# Fitting a minibinder to a site of hydrophobic strands and polar loops

How can a small helical protein cover hydrophobic side chains while also satisfying the charges and backbone groups around them? This is the problem posed by a site on protein-L-isoaspartate carboxylmethyltransferase from Actinomycetes, whose sequence here may represent a single domain.

Target: MPYRDRTTVERWVNEYIESHSADSLGVAVLDKNFEAGPNSGIVVVTLRSASTITFLHPEIRQGLPNWVVTFEGRNETLDLDDAALRQLAEDLTSLAELRSFLQQKTDAVVLTHGPRG

Starting 94-residue minibinder: SNFLKLAEEALRKLEGMESSSEIIKVLEELAEKIAKEIKRIKSKKERDRMKQAHQILEAKVDILKKNQAAGRYKITSNEAMLFIRFLLRFMSRD

Computed backbone of the complex, before any changes:
Amino acid sequence: MPYRDRTTVERWVNEYIESHSADSLGVAVLDKNFEAGPNSGIVVVTLRSASTITFLHPEIRQGLPNWVVTFEGRNETLDLDDAALRQLAEDLTSLAELRSFLQQKTDAVVLTHGPRG
Amino acid sequence: SNFLKLAEEALRKLEGMESSSEIIKVLEELAEKIAKEIKRIKSKKERDRMKQAHQILEAKVDILKKNQAAGRYKITSNEAMLFIRFLLRFMSRD
């Protein structure tokens, strides 16, 4: 499972950051379950104008890994002025692009390795 | 674990805290203590996990400082405590 483990996901994230230069999206990779093997990486994203806990992780859907973004619930309302709202929109766009990039990398690896398990 | 002890200390300091600048200082102090603890961890696996938590915390602190300088978003103690509890969940996750 090396191509979807923490080290692999870190490599993909670093490649994304280098390719998209100067983006301020705070990104770090954690082991979700470092004893479990495949699909164990979790990508934590720090939004600039909200403290909402945000991360990406692969879920298995119909036997294939699908990267999903999770926004965890909040206990408090979030009030944003114009500048903060625009900043959030930029971060969400970057987040969607990161998700798509990770999905493309994952799909390429799955296709290359075939259905071996 | 040592991360648990550091996190609980920060949570106690944050309870009821109203100043966003003081809240940021608590988070900075936590990041600093984590960095020191990383040097003491012998297991590479545990050390790498602590480095990951440190990276996330440092990114959060950097953003909070930029927001404070811009007068935009002010973190509350509840939000800071939720963030620390999130890190605890991943550091202690099965």
């Amino acid at each position: 499972m090396p191509y979807r483990d923490r080290t692999t996901v870190e490599r993909w994230v670093n490649e994304y950051i280098e390719s998209h230069s100067a983006d301020s999206l705070g990104v770090a990779v954690l082991d979700k379950n470092f004893e479990a093997g495949p699909n164990s990486g979790i990508v934590v994203v720090t939004l600039r104008s909200a403290s909402t806990i945000t991360f990406l992780h692969p879920e298995i859907r119909q036997g294939l890994p699908n990267w999903v973004v999770t926004f965890e619930g909040r206990n408090e309302t979030l009030d944003l002025d114009d500048a903060a709202l625009r900043q959030l929109a930029e971060d969400l766009t970057s987040l969607a692009e990161l998700r798509s990039f990770l999905q493309q990398k994952t799909d390429a690896v799955v296709l290359t390795h075939g259905p071996r398990g | 674990s040592n991360f648990l002890k550091l996190a609980e200390e920060a949570l106690r300091k944050l309870e009821g805290m109203e100043s966003s600048s003081e809240i940021i200082k608590v988070l900075e102090e936590l990041a600093e203590k984590i960095a020191k603890e990383i040097k003491r961890i012998k297991s590479k696996k545990e050390r790498d996990r602590m480095k990951q938590a440190h990276q996330i915390l440092e990114a959060k602190v950097d953003i909070l400082k930029k927001n404070q300088a811009a007068g935009r978003y002010k973190i509350t103690s509840n939000e800071a405590m939720l963030f620390i509890r999130f890190l605890l969940r991943f550091m202690s996750r099965d």

All structures are predicted, and all binding outcomes are computed from them rather than measured. The binder meets the target mainly through its helices 3 and 4. Edits always refer to the binder, and each mutant is made from, and compared with, the best design so far.

## 1. What does A53V+I56K do?

Predicted binding is much weaker, and the edits are dropped. In helix 3, A53 has no steady contact, while I56 rests against the target's strand residues A28, L30 and V44. The mutant cannot be placed reliably, so its contacts are unknown. Burying a lysine's charge on this hydrophobic patch is a likely cost, though the valine may contribute.

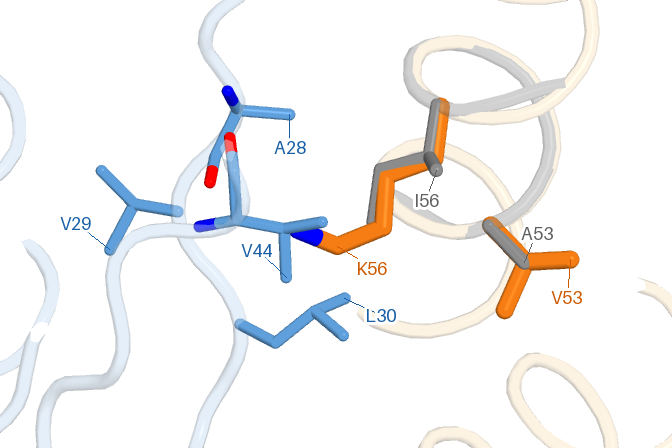
I56K+A53V laid onto the earlier pose near A28, V29, L30 and V44, with old side chains gray, new ones orange and target residues blue. In every panel, a dashed line is a polar contact in that particular model; the text follows the consensus of the predictions, so the two can differ.

## 2. How does I56V+A59N fare?

The modelled interaction gets much stronger, and both edits are kept. Valine stays hydrophobic and retains the target's L30 and V44, while the binder's Q55 takes over A28. Also in helix 3, A59 only grazes the target's T46, whereas asparagine reaches G26. The binder's R93 gains a salt bridge to E35. The helix may fit better, but neither edit is tested alone.

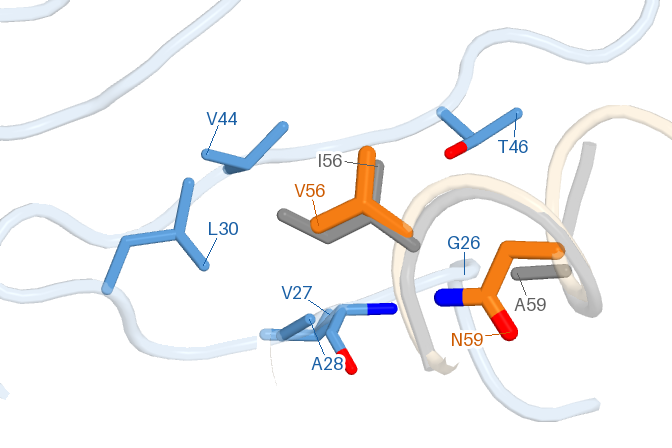
I56V+A59N with the target's G26, V27, A28, L30, V44 and T46.

## 3. What happens with R89I+S92H?

Predicted binding becomes far weaker, so the mutant is set aside. R89 in helix 4 forms a salt bridge with the target's E72, and S92, in the following loop, brushes F34. No dependable pose emerges for the mutant. Isoleucine cannot pair with glutamate, which may matter, as may histidine's added bulk.

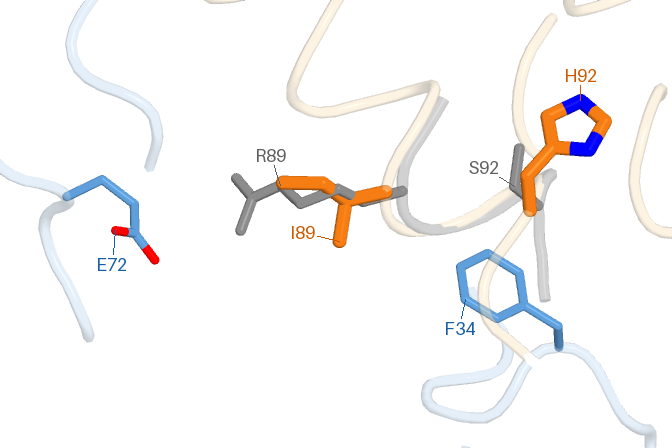
R89I+S92H with the target's F34 and E72.

## 4. What comes of K60S+I63L?

The modelled interaction gets much weaker, and neither edit stays. In helix 3, K60 lies against the target's loop residue S51 and hydrogen-bonds to it; the shorter serine bonds to T46 instead. Leucine keeps isoleucine's contacts with T46 and R48. The binder's R93 also loses its salt bridge to E35. Reach may matter at position 60, although the blame could be shared.

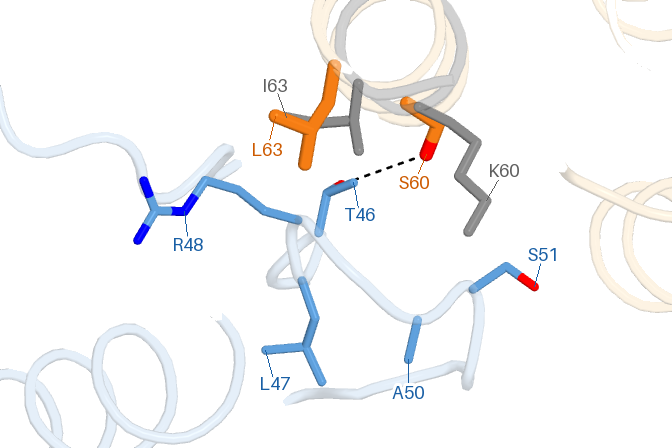
K60S+I63L with the target's T46, L47, R48, A50 and S51.

## 5. How does E79Q+R89K compare?

Predicted binding is weaker, so both helix 4 edits are discarded. The binder's E79 pairs with the target's R74 but sits near the like-charged E76. Glutamine still touches S51 and removes both the repulsion and the salt bridge, perhaps a poor trade. K89 preserves the pairing with E72. The binder's R49 also loses contact with F34.

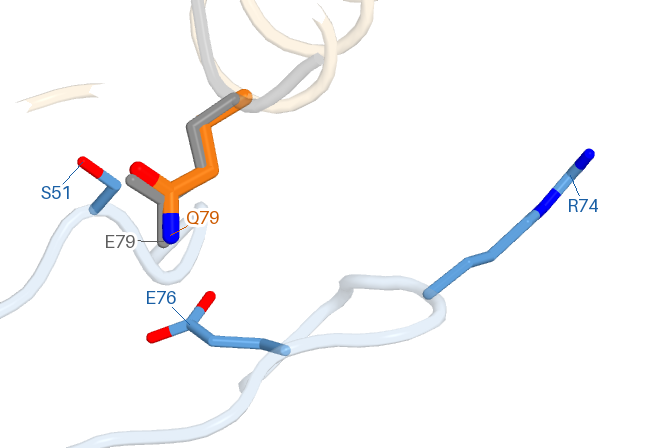
E79Q with the target's S51, R74 and E76.

## 6. What is the effect of R89Y+S92K?

Predicted binding is far weaker, and the pair is not retained. Tyrosine removes the charge that meets the target's E72, while lysine replaces a serine that skims F34. The pose is too uncertain for contacts to explain the result, and a positive charge at position 92 evidently does not rescue the design.

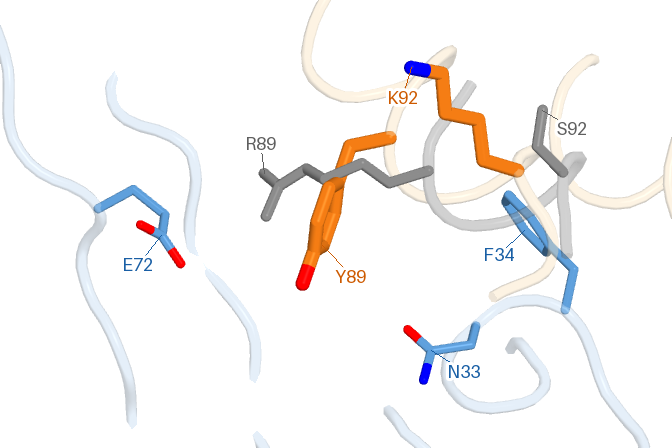
R89Y+S92K with the target's N33, F34 and E72.

## 7. What does A53F+R89D change?

The modelled interaction gets much weaker, leaving the best design so far in place. A53 hardly reaches the target's L30, whereas phenylalanine settles against F34. Aspartate gives up the salt bridge to E72 and only grazes N33, and the binder's R93 loses E35. Reversing the charge near a glutamate plausibly hurts, though the large ring could too.

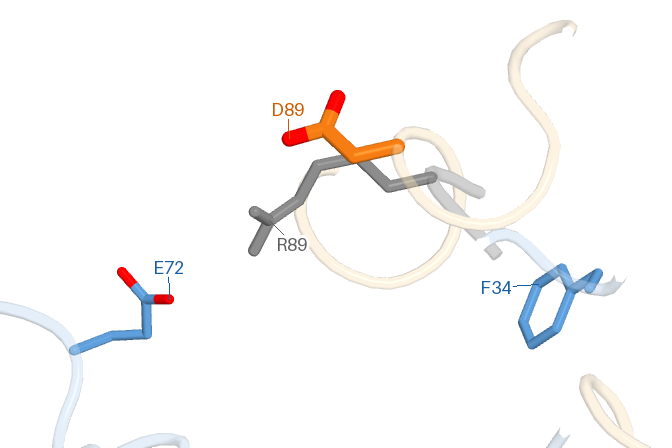
R89D with the target's F34 and E72.

## 8. How does I63V+L82R perform?

Predicted binding is stronger, and both edits go forward. V63 keeps the target's T46 and R48 with a smaller side chain. In helix 4, L82 touches N75, while arginine lies against I53 and forms a salt bridge with E76. Its long stem and charged tip seem suited to this boundary between hydrophobic and acidic surface, although the binder's T76 loses its hydrogen bond to E76.

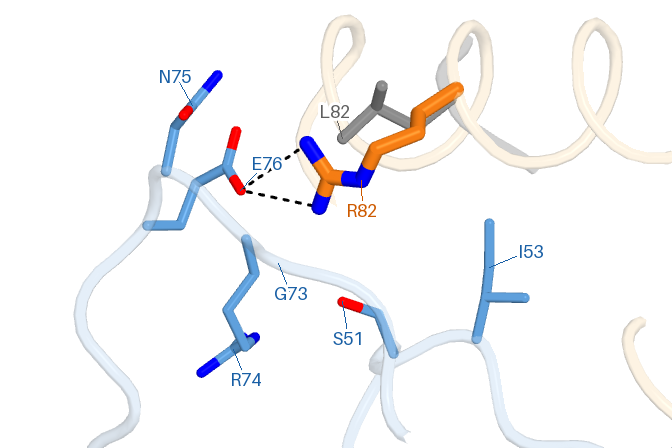
L82R with the target's S51, I53, G73, R74, N75 and E76.

## 9. What follows from K60R+F86Y?

The modelled interaction gets weaker, and the mutant is dropped. K60 now only skims the target's loop, while arginine hydrogen-bonds to the backbone of L47 and A50. In helix 4, F86 covers the target's V44, I53 and F55; tyrosine keeps I53 but trades the others for E72. Its hydroxyl may draw the ring off the hydrophobic patch, outweighing the new bonds.

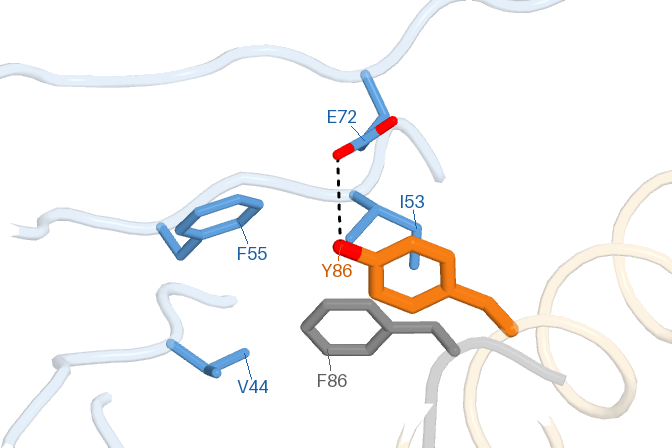
F86Y with the target's V44, I53, F55 and E72.

## 10. What about Q52G+K60R?

Predicted binding is stronger, making this the best design so far. R60 again bonds to the backbone of the target's L47 and A50. In helix 3, Q52 touches R6 and L30 and bonds to the backbone of D31; glycine leaves only faint contact. The binder's N59 gains T46, so removing bulk may let the helix settle. Comparison with mutant 9 suggests that the result with R60 depends on the accompanying edit.

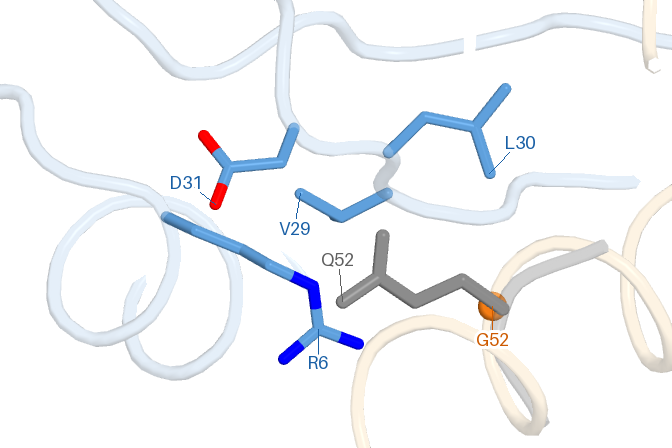
Q52G with the target's R6, V29, L30 and D31.

## 11. Where does E79M+F90Y lead?

Predicted binding is about the same, and the edits are not adopted. Methionine loses E79's hydrogen bond to the target's S51 and salt bridge to R74, but also escapes repulsion from E76. At position 90 in helix 4, tyrosine touches L30, K32 and I42 just as phenylalanine does. Gains and losses may cancel, and the R74 salt bridge appears dispensable here.

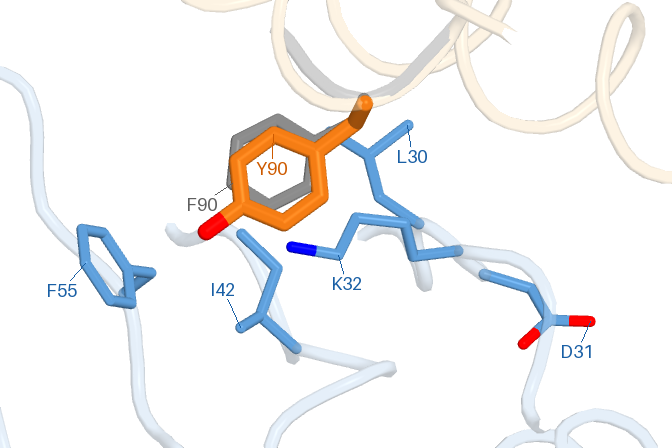
F90Y with the target's L30, D31, K32, I42 and F55.

## 12. What does F86A+L87F do?

The modelled interaction gets weaker, so neither edit is kept. Alanine gives up F86's cover of the target's V44, I53 and F55, retaining just a trace of contact with I53. The neighboring L87 skims L30, and its replacement merely skims I53. A ring one position along the helix apparently cannot fill the vacancy.

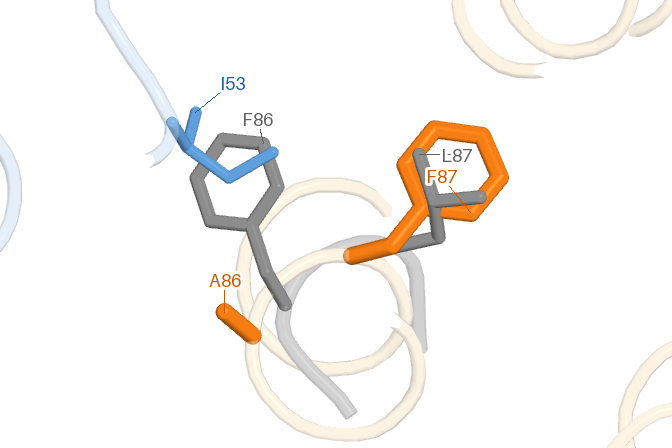
F86A+L87F near the target's I53, with the old binder laid onto the new pose.

## 13. How does R49Q+F90L turn out?

Predicted binding is stronger, and both edits are carried forward. In helix 3, R49 pairs with the target's D31 and touches F34. Glutamine exchanges the salt bridge for a hydrogen bond to D31's backbone and lies against L30, D31 and F34. L90 keeps L30 and I42 but releases K32. The binder's K45 also gains F34. A closer fit may explain the gain, which cannot be assigned to either edit.

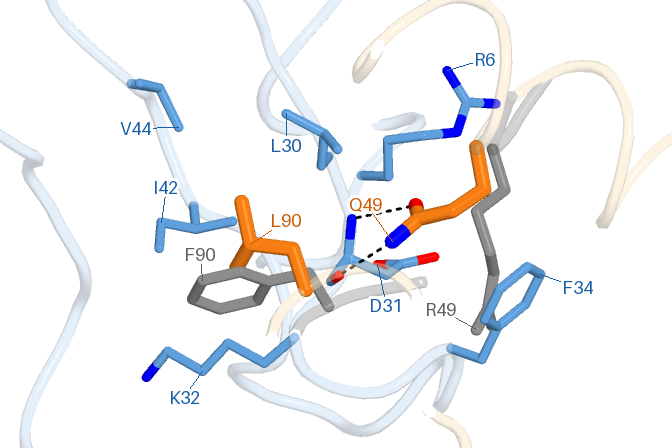
R49Q+F90L with the target's R6, L30, D31, K32, F34, I42 and V44.

## 14. What results from G52M+R82Q?

The modelled interaction gets weaker, and the pair is discarded. Methionine touches the target's V29 and L30, which glycine only approaches, but the binder's K45 loses F34. Glutamine forfeits R82's salt bridge with E76 and most of its contact with I53. Together with mutant 8, this points toward arginine at position 82, though crowding at position 52 could also contribute.

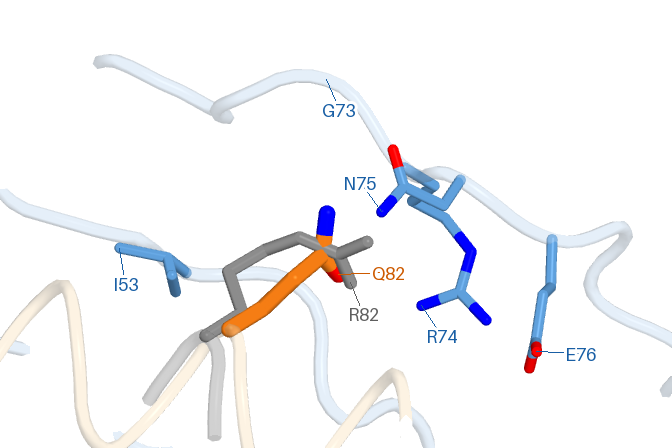
R82Q with the target's I53, G73, R74, N75 and E76.

## 15. How does R89K+S92G fare?

Predicted binding is essentially unchanged, so the best design so far stands. K89 leaves the target's E72 for F34, and glycine, like serine, hardly touches N33. The binder's L90 gains a backbone hydrogen bond with N33, while K45 and E46 lose F34. The E72 salt bridge thus seems replaceable, at least with a long, positive side chain still present.

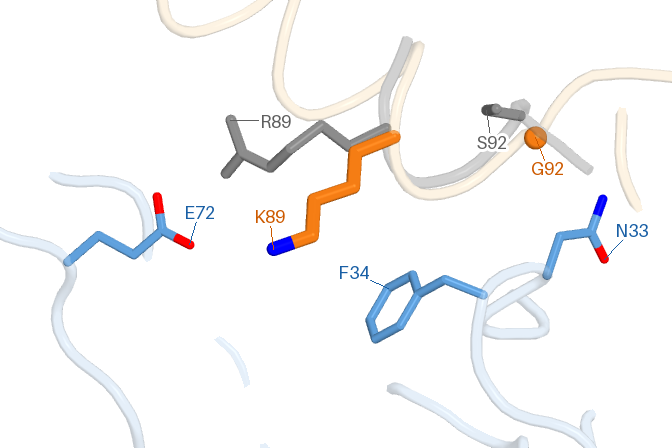
R89K+S92G with the target's N33, F34 and E72.

## 16. What happens with K45P+R93Y?

The modelled interaction stays about level, and the edits are left behind. K45 in helix 3 touches the target's F34 and bonds to its backbone, whereas proline only brushes it. The loop residue R93 also touches F34, but tyrosine finds no steady partner. These peripheral contacts may add little, or new ones from the binder's R82 and L90 may compensate.

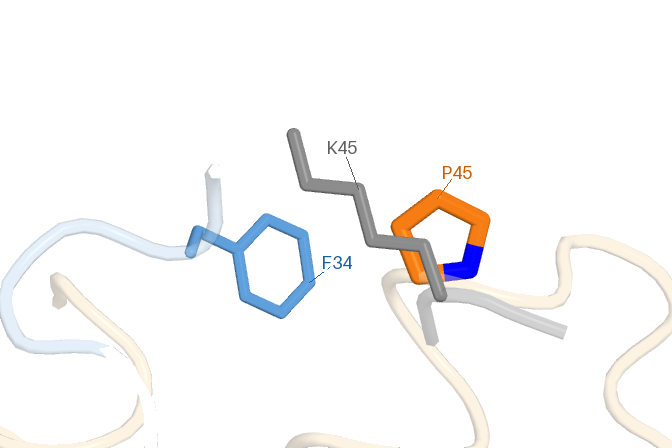
K45P with the target's F34.

## 17. What is the effect of K45D+R72G?

Predicted binding shows no clear change, and the mutant is not kept. Aspartate gives up the target's F34 and grazes R6, while the binder's K44 is no longer close to that like charge. The binder's loop residue R72 only skims D81, A83 and A84, and glycine makes no steady contact. Both positions seem tolerant.

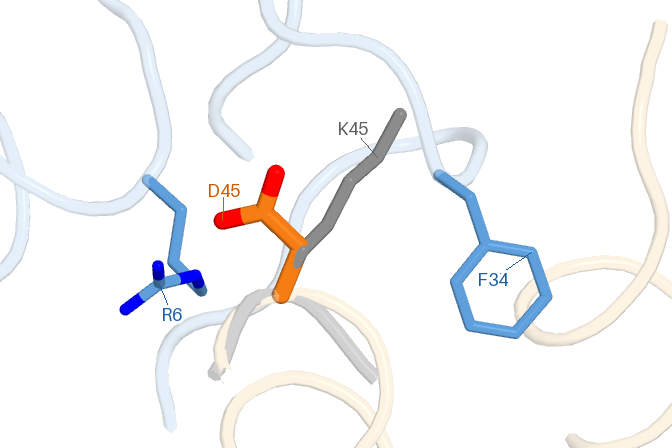
K45D with the target's R6 and F34.

## What does this target want from a binder?

The best design overall is mutant 13, carrying R49Q+Q52G+I56V+A59N+K60R+I63V+L82R+F90L. Its predicted binding is much stronger than the starting design's, and its interface is modelled with confidence.

Final design: SNFLKLAEEALRKLEGMESSSEIIKVLEELAEKIAKEIKRIKSKKERDQMKGAHQVLENRVDVLKKNQAAGRYKITSNEAMRFIRFLLRLMSRD

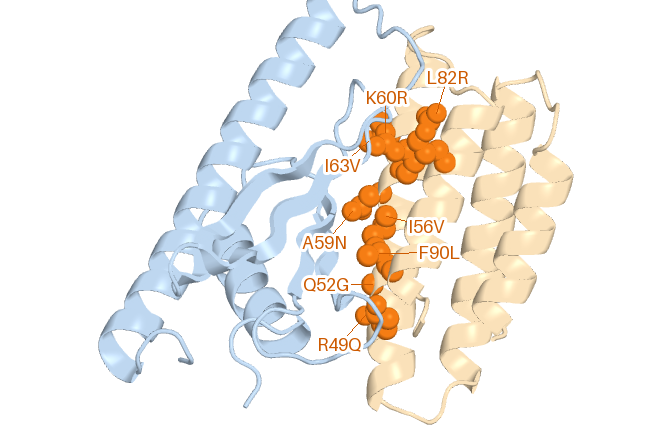
The whole final complex, with the target pale blue, the binder pale orange and side chains that differ from the start shown as orange spheres.

Because edits come in pairs, individual preferences are inferences. Over the target's strands, the predictions favor hydrophobic binder side chains: a compact valine at 56 against V44, phenylalanine at 86 over V44, I53 and F55, and leucine at 90 against L30 and I42. Glycine at 52 may leave useful room.

Along helix 3, they favor hydrogen bonds to the target's backbone, from Q49 to D31, N59 to V27, R60 to L47 and A50, and N67 to R48, with the small V63 against T46 and R48. Facing the acidic loop in the target, they favor long, positive side chains: R82 paired with E76, and R89 near E72. Binder positions 45, 72 and 93 look more flexible in what they accept.

The predictions argue against a charge at 56, serine at 60, tyrosine or alanine at 86, glutamine at 82, and a neutral or acidic residue at 89.